Engineer: The target is a STAS domain-containing protein: MKYQVSEKGNTATARISGQMTFSDRGEVSGLALALTRGNLPEIVVDLSAVEYIDSAGLGVLLILREAAQEKGRTITLTGMTGSVKEVLDLACFDTLFTFKS

The starting nanobody is: QVQLVESGGGLVQAGGSLRLSCTASGYTISNFLLAWYRQAPGKERELVAAIAIFNITNYADSVKGRFTISRDNTKNTVSLQMDSLKPEDTAVYYCNAKDVFGRGGPRLNFWGQGTQVTVSS

In silico complex, binder last:
């Protein structure tokens, strides 16, 4: 997977692209650090460019949630469509994350 | 060939308890969304409770606080503990298992045959 992190106002946003199926541990740790280093209260993960997600990709999202919770930050998922939305719904991730269109 | 075998249904008085159990054979269900649905006479089938991968649970509003879904991946089993039963809970209860990821084909979706739960007043 590839990602870009930006900060605006009170929000750090990660835009993820490609396939969320396997990730290097260092890559996931780098993303978590990039999202939390600015000490912004809101974290958004934009999944609009994600083509496919599996159990490893769901694990990445849980790691990011744990990192946000450790710092007392909120975390929101946005932009999910198609098969990504369906997987997240079947995994009941709407009980763990805020979903925004 | 996958089979879901349900047990634990029956007749119970209002305020009582039942525990439904569903065991899968022929497939490992660890990556499946497991659920209990129910259908009362003259009504559409409705979701009662679901337990997803990572043990994330979801409940219909009408059963929250009274019903508890659980899974045991080592026994390939999903269970529904039903407490404080009401006549409105009377229905045929169905076990359901859906493959979350649908790899390389149609998403696998299996149903049990159903077990009757009757709650008398």
């Amino acid at each position: 997977m590839k990602y870009q992190v930006s900060e605006k106002g009170n929000t750090a946003t990660a835009r993820i692209s490609g396939q969320m199926t396997f990730s290097d541990r260092g890559e996931v740790s780098g993303l978590a650090l990039a999202l939390t280093r600015g000490n912004l209260p809101e974290i958004v993960v934009d999944l609009s460019a994600v083509e496919y997600i599996d159990s490893a990709g769901l694990g990445v999202l849980l790691i990011l949630r744990e990192a946000a919770q450790e710092k007392g930050r909120t975390i929101t998922l946005t932009g999910m469509t198609g098969s990504v939305k369906e997987v997240l719904d079947l995994a009941c991730f709407d009980t763990l994350f805020t979903f925004k269109s | 060939q996958v089979q879901l075998v349900e047990s634990g249904g029956g007749l119970v008085q209002a305020g009582g308890s039942l525990r439904l159990s569903c065991t899968a054979s022929g497939y490992t269900i660890s990556n499946f969304l497991l659920a209990w649905y129910r259908q009362a006479p003259g009504k559409e089938r409705e979701l009662v409770a679901a337990i997803a991968i990572f043990n994330i649970t979801n409940y219909a509003d009408s059963v929250k606080g009274r019903f508890t879904i659980s899974r045991d991946n080592t026994k390939n089993t999903v269970s529904l503990q039903m407490d404080s039963l009401k006549p409105e809970d009377t229905a045929v209860y169905y076990c359901n298992a859906k493959d979350v990821f649908g790899r390389g084909g149609p998403r696998l979706n299996f149903w049990g045959q159903g077990t009757q739960v009757t709650v008398s007043s």

Analyst: Every structure and outcome here is a computer prediction, with no laboratory measurement behind it.

Engineer: Numbering each chain sequentially, would the binder's Ile56Phe variant be a stronger or a weaker candidate?

Analyst: Far weaker, by prediction. Ile56 in CDR2 rests against the target's Cys92, Phe93 and Leu96. With phenylalanine, no reliable complex emerges, perhaps because the rigid ring is too bulky. The starting design remains the parent sequence, on which the next mutation is made.

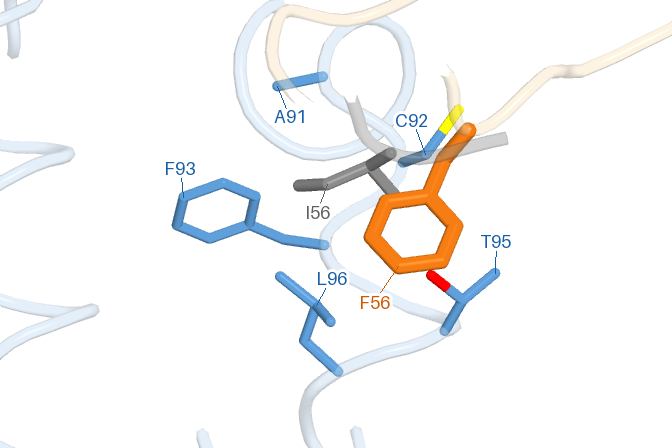
Ile56Phe, with the old side chain gray, the new one orange, and target residues including Cys92, Phe93 and Leu96 blue. Dashes in these pictures mark polar contacts in a single prediction; the description keeps to bonds found in a majority of the models.

Engineer: Suppose someone swaps in Asn58Lys. Is that an upgrade for binding?

Analyst: Yes, a predicted upgrade. Asn58 in CDR2 only grazes the target's Cys92. Lysine lies against Cys92 and Thr95 and forms a salt bridge with the target's Asp94, so both its reach and its positive charge probably help. Lys58 joins the parent sequence.

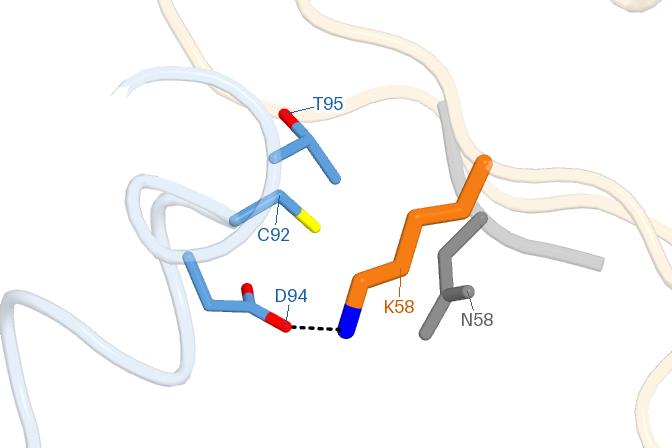
Asn58Lys with target residues Cys92, Asp94 and Thr95.

Engineer: What would you expect if Lys98Leu is applied?

Analyst: Expect roughly unchanged binding. This CDR3 position goes from brushing the target's Leu90 to sitting against it. Two leucines are chemically compatible, but the added contact apparently offers little, so Lys98 stays.

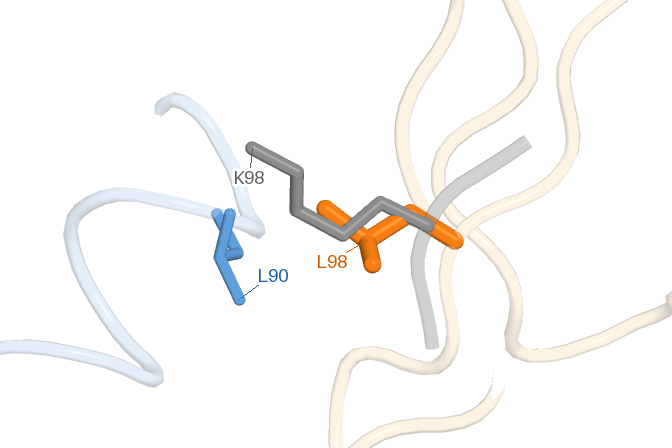
Lys98Leu beside the target's Leu90.

Engineer: Which direction does affinity move with Ile53Lys?

Analyst: Sharply downward, in the prediction. In CDR2, Ile53's nonpolar contact with the target's Ala91 gives way to a hydrogen bond with Ser55, and the binder's Phe54 loses the target's Phe93. The new bond probably cannot repay the lost packing and the cost of a charge near a hydrophobic patch. Ile53 is kept.

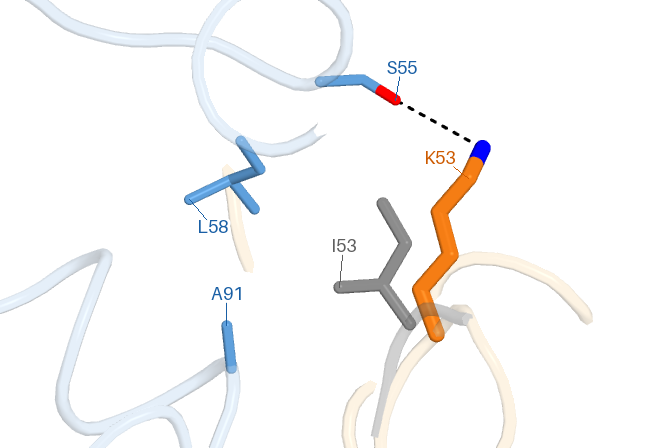
Ile53Lys with target residues Ser55, Leu58 and Ala91.

Engineer: Would Leu33Ser make a stronger or a weaker candidate?

Analyst: Neither; its modelled binding seems equivalent. Leu33 in CDR1 leans on the target's Leu90, whereas serine hydrogen-bonds to that residue's backbone. The binder's Ile53 also loses the target's Ala91. The polar bond may offset the lost packing, but the parent sequence keeps leucine.

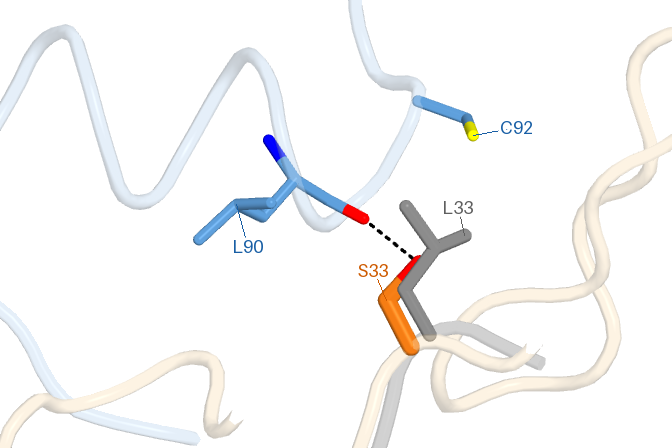
Leu33Ser with the target's Leu90 and Cys92.

Engineer: Suppose the next step is Ile56Leu. Is that an upgrade?

Analyst: No, the prediction is more of a wash. Leucine has the same size and greasy character as isoleucine and meets the same target residues, Cys92, Phe93 and Leu96. The binder's Ile53 again parts from Ala91 without evident cost. Ile56 stays.

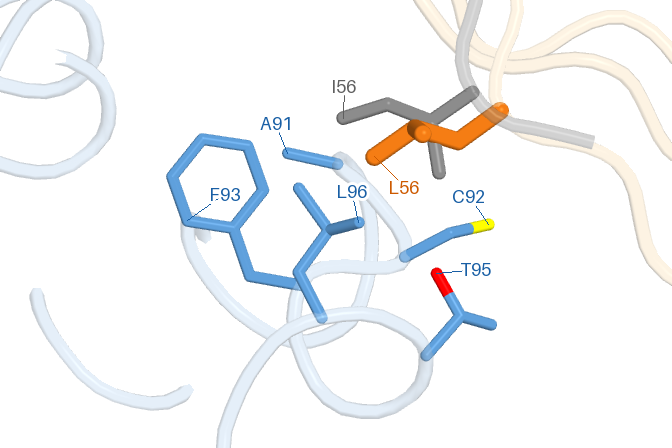
Ile56Leu with target residues including Cys92, Phe93 and Leu96.

Engineer: What should I expect from Ala52Lys?

Analyst: Expect much weaker binding. Ala52 in CDR2 tucks against the target's Ala91 and Cys92, and the lysine variant cannot be placed on the target with confidence. A spot that suits a methyl group likely has no room for a long, charged chain. The mutation is dropped.

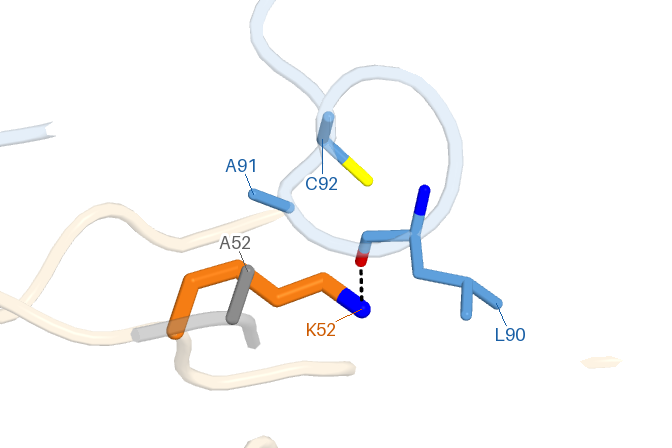
Ala52Lys with target residues Leu90, Ala91 and Cys92.

Engineer: Which way does affinity go with Phe54Tyr?

Analyst: Nowhere much; predicted affinity stays put. Phe54 in CDR2 contacts the target's helical residues Leu58, Leu62 and Phe93. Tyrosine keeps both leucines, trades Phe93 for Gly59 and hydrogen-bonds to the backbone of the target's Ser55. The binder's Arg103 also picks up the target's Tyr52. These exchanges appear to balance, and Phe54 remains.

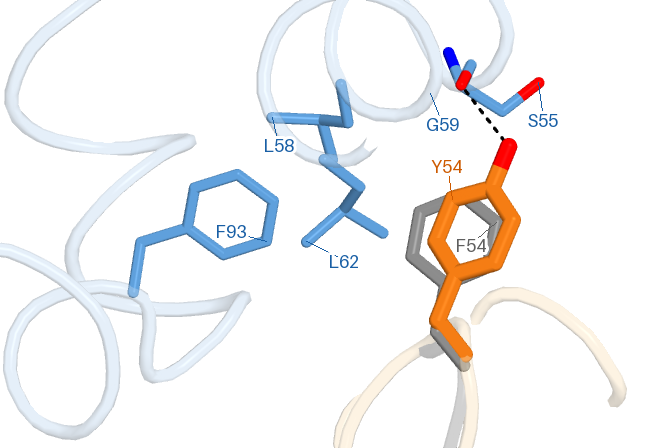
Phe54Tyr with target residues Ser55, Leu58, Gly59, Leu62 and Phe93.

Engineer: Is the Lys58Ser variant a stronger or a weaker candidate?

Analyst: Much weaker, the prediction suggests. Serine has neither the charge to pair with the target's Asp94 nor lysine's reach along Cys92 and Thr95, and no trustworthy bound arrangement appears. That may be only part of the reason, since the original asparagine manages without a salt bridge. Lys58 is retained.

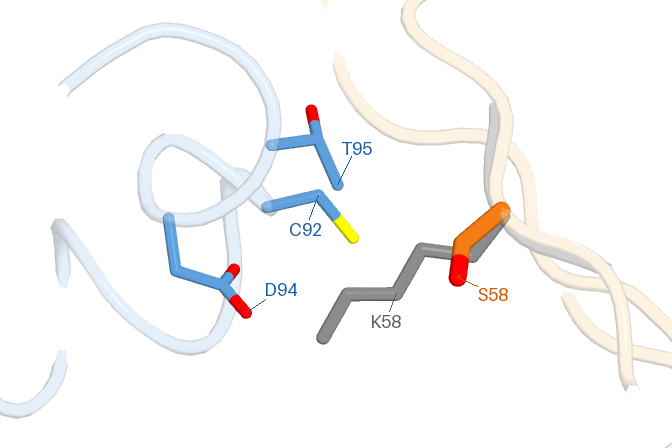
Lys58Ser, laid onto the earlier design's pose, with target residues Cys92, Asp94 and Thr95.

Engineer: Would swapping in Phe54Pro be an upgrade?

Analyst: No, a large predicted downgrade. The ring that spans the target's Leu58, Leu62 and Phe93 is gone, and the binder's placement becomes uncertain. Proline offers less surface and restricts the backbone, so it may also distort CDR2. The parent sequence is unchanged.

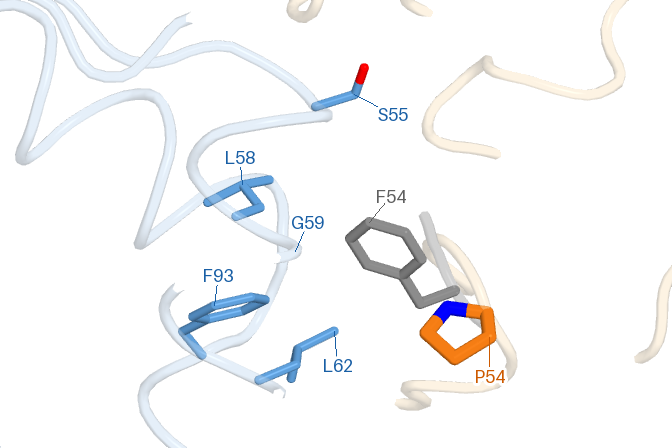
Phe54Pro with target residues including Leu58, Leu62 and Phe93.

Engineer: What would you expect with Ile56Gln?

Analyst: Expect about the same binding. Glutamine holds on to the target's Leu96 but gives up Cys92 and Phe93, and the binder's Ile53 loses Ala91. Position 56 thus seems to accept a medium-sized polar chain, even with less packing. Isoleucine carries forward.

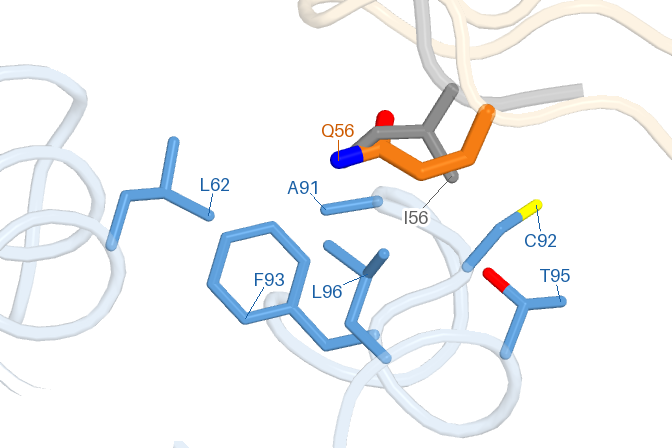
Ile56Gln with target residues including Cys92, Phe93, Thr95 and Leu96.

Engineer: Where does affinity move with Leu33Met?

Analyst: It stays roughly level, as modelled. Methionine takes over leucine's contact with the target's Leu90, plausibly because both are hydrophobic and similar in size. The binder's Ile53 once more comes away from Ala91. Leu33 stays.

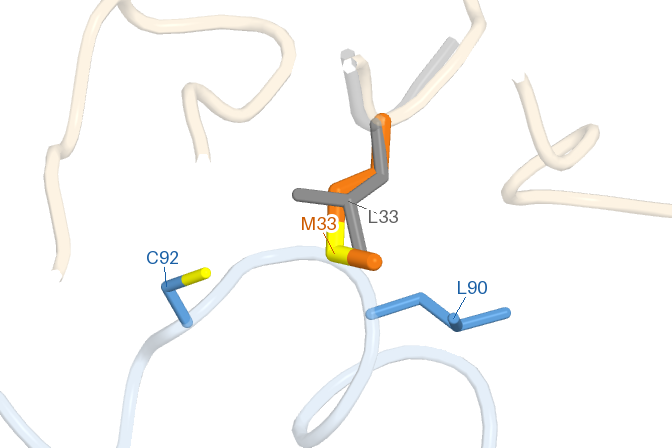
Leu33Met with the target's Leu90 and Cys92.

Engineer: Would Phe54Val give a stronger or a weaker candidate?

Analyst: A far weaker one, by prediction. Phenylalanine's packing against the target's Leu58, Leu62 and Phe93 shrinks to glancing contact with Leu62, Ala91 and Phe93, and the binder's Ile53 loses Ala91. Taken with tyrosine and proline, this suggests that hydrophobicity alone is insufficient and that the site favors a large ring. Phe54 is kept.

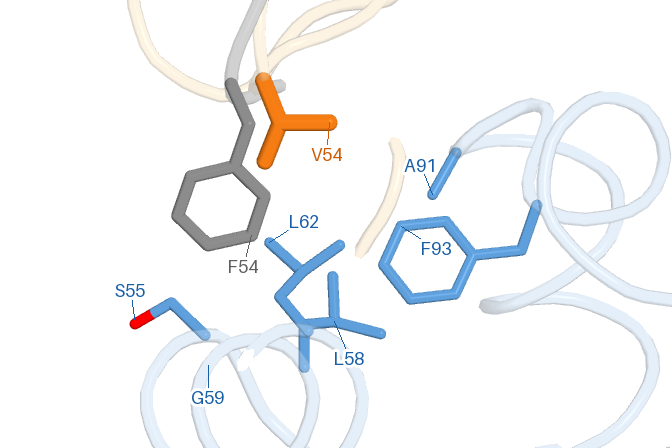
Phe54Val with target residues including Leu58, Leu62, Ala91 and Phe93.

Engineer: Suppose Asp99Glu goes in. Is that an upgrade?

Analyst: Yes, an upgrade in computed binding. This CDR3 residue only skims the target's Leu90 before and after, and it keeps its negative charge while growing by one methylene group. The contacts do not explain the gain. Glu99 enters the parent sequence alongside Lys58.

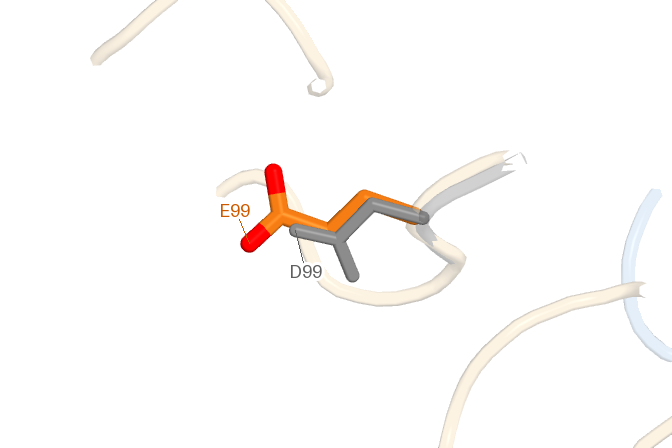
Asp99Glu, with no target residue close enough to be drawn.

Engineer: What do you expect if Ile56Ser is applied at this step?

Analyst: Expect weaker binding. Serine hydrogen-bonds to the target's Thr95 and still meets Leu96, but loses Cys92 and Phe93. Glutamine loses those harmlessly in the earlier parent sequence, so serine's smaller size may be what matters. Ile56 stays.

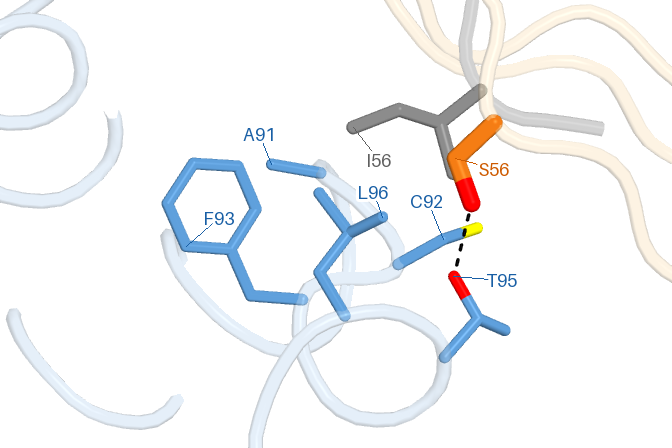
Ile56Ser with target residues including Cys92, Phe93, Thr95 and Leu96.

Engineer: Which direction does affinity take with Val100Tyr?

Analyst: Downward, in the prediction. Val100 in CDR3 nestles against the target's Val87 and Leu90, while tyrosine keeps only Leu90. The binder's Phe54 also loses the target's Phe93, and its Phe101 loses the target's Leu58. The larger ring may push the surfaces apart, and the mutation is discarded.

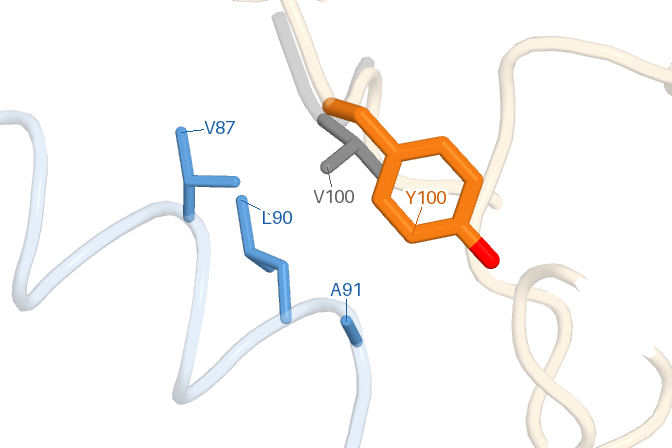
Val100Tyr with target residues Val87, Leu90 and Ala91.

Engineer: Which design comes out best overall?

Analyst: The one carrying Asn58Lys and Asp99Glu. Its predicted binding is far better than the starting design's, with moderate confidence in the modelled interface. Its sequence is: QVQLVESGGGLVQAGGSLRLSCTASGYTISNFLLAWYRQAPGKERELVAAIAIFNITKYADSVKGRFTISRDNTKNTVSLQMDSLKPEDTAVYYCNAKEVFGRGGPRLNFWGQGTQVTVSS

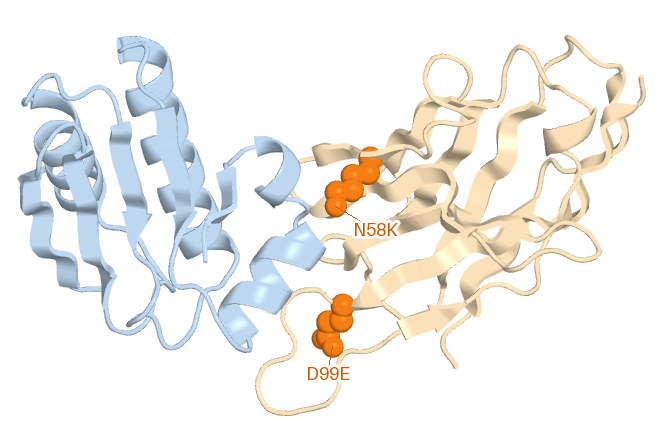
The whole final complex, with the target pale blue, the binder pale orange, and the side chains from Asn58Lys and Asp99Glu as orange spheres.

Engineer: So what does this target want from a binder?

Analyst: The predictions favor close hydrophobic packing on a mostly helical surface, supported by salt bridges. In CDR2, that means a small Ala52 against the target's Ala91 and Cys92, an aromatic ring at 54 over its Leu58 and Leu62, a medium-sized chain at 56 by its Leu96, and Lys58 paired with its Asp94.

In CDR3, they favor compact Val100 against the target's Val87 and Leu90 and, for unclear reasons, glutamate at 99. The binder's Phe101 covers the target's Asp54, Ser55, Leu58 and Val87, and its Arg107 pairs with the target's Glu86, though no step tests either. Binder positions 33 and 98, beside the target's Leu90, tolerate the replacements tried.

The predictions argue against lysine at binder positions 52 or 53, bulky rings at 56 or 100, valine or proline at 54, and serine at 56 or 58. None of the variants that gain a hydrogen bond at the expense of packing comes out ahead.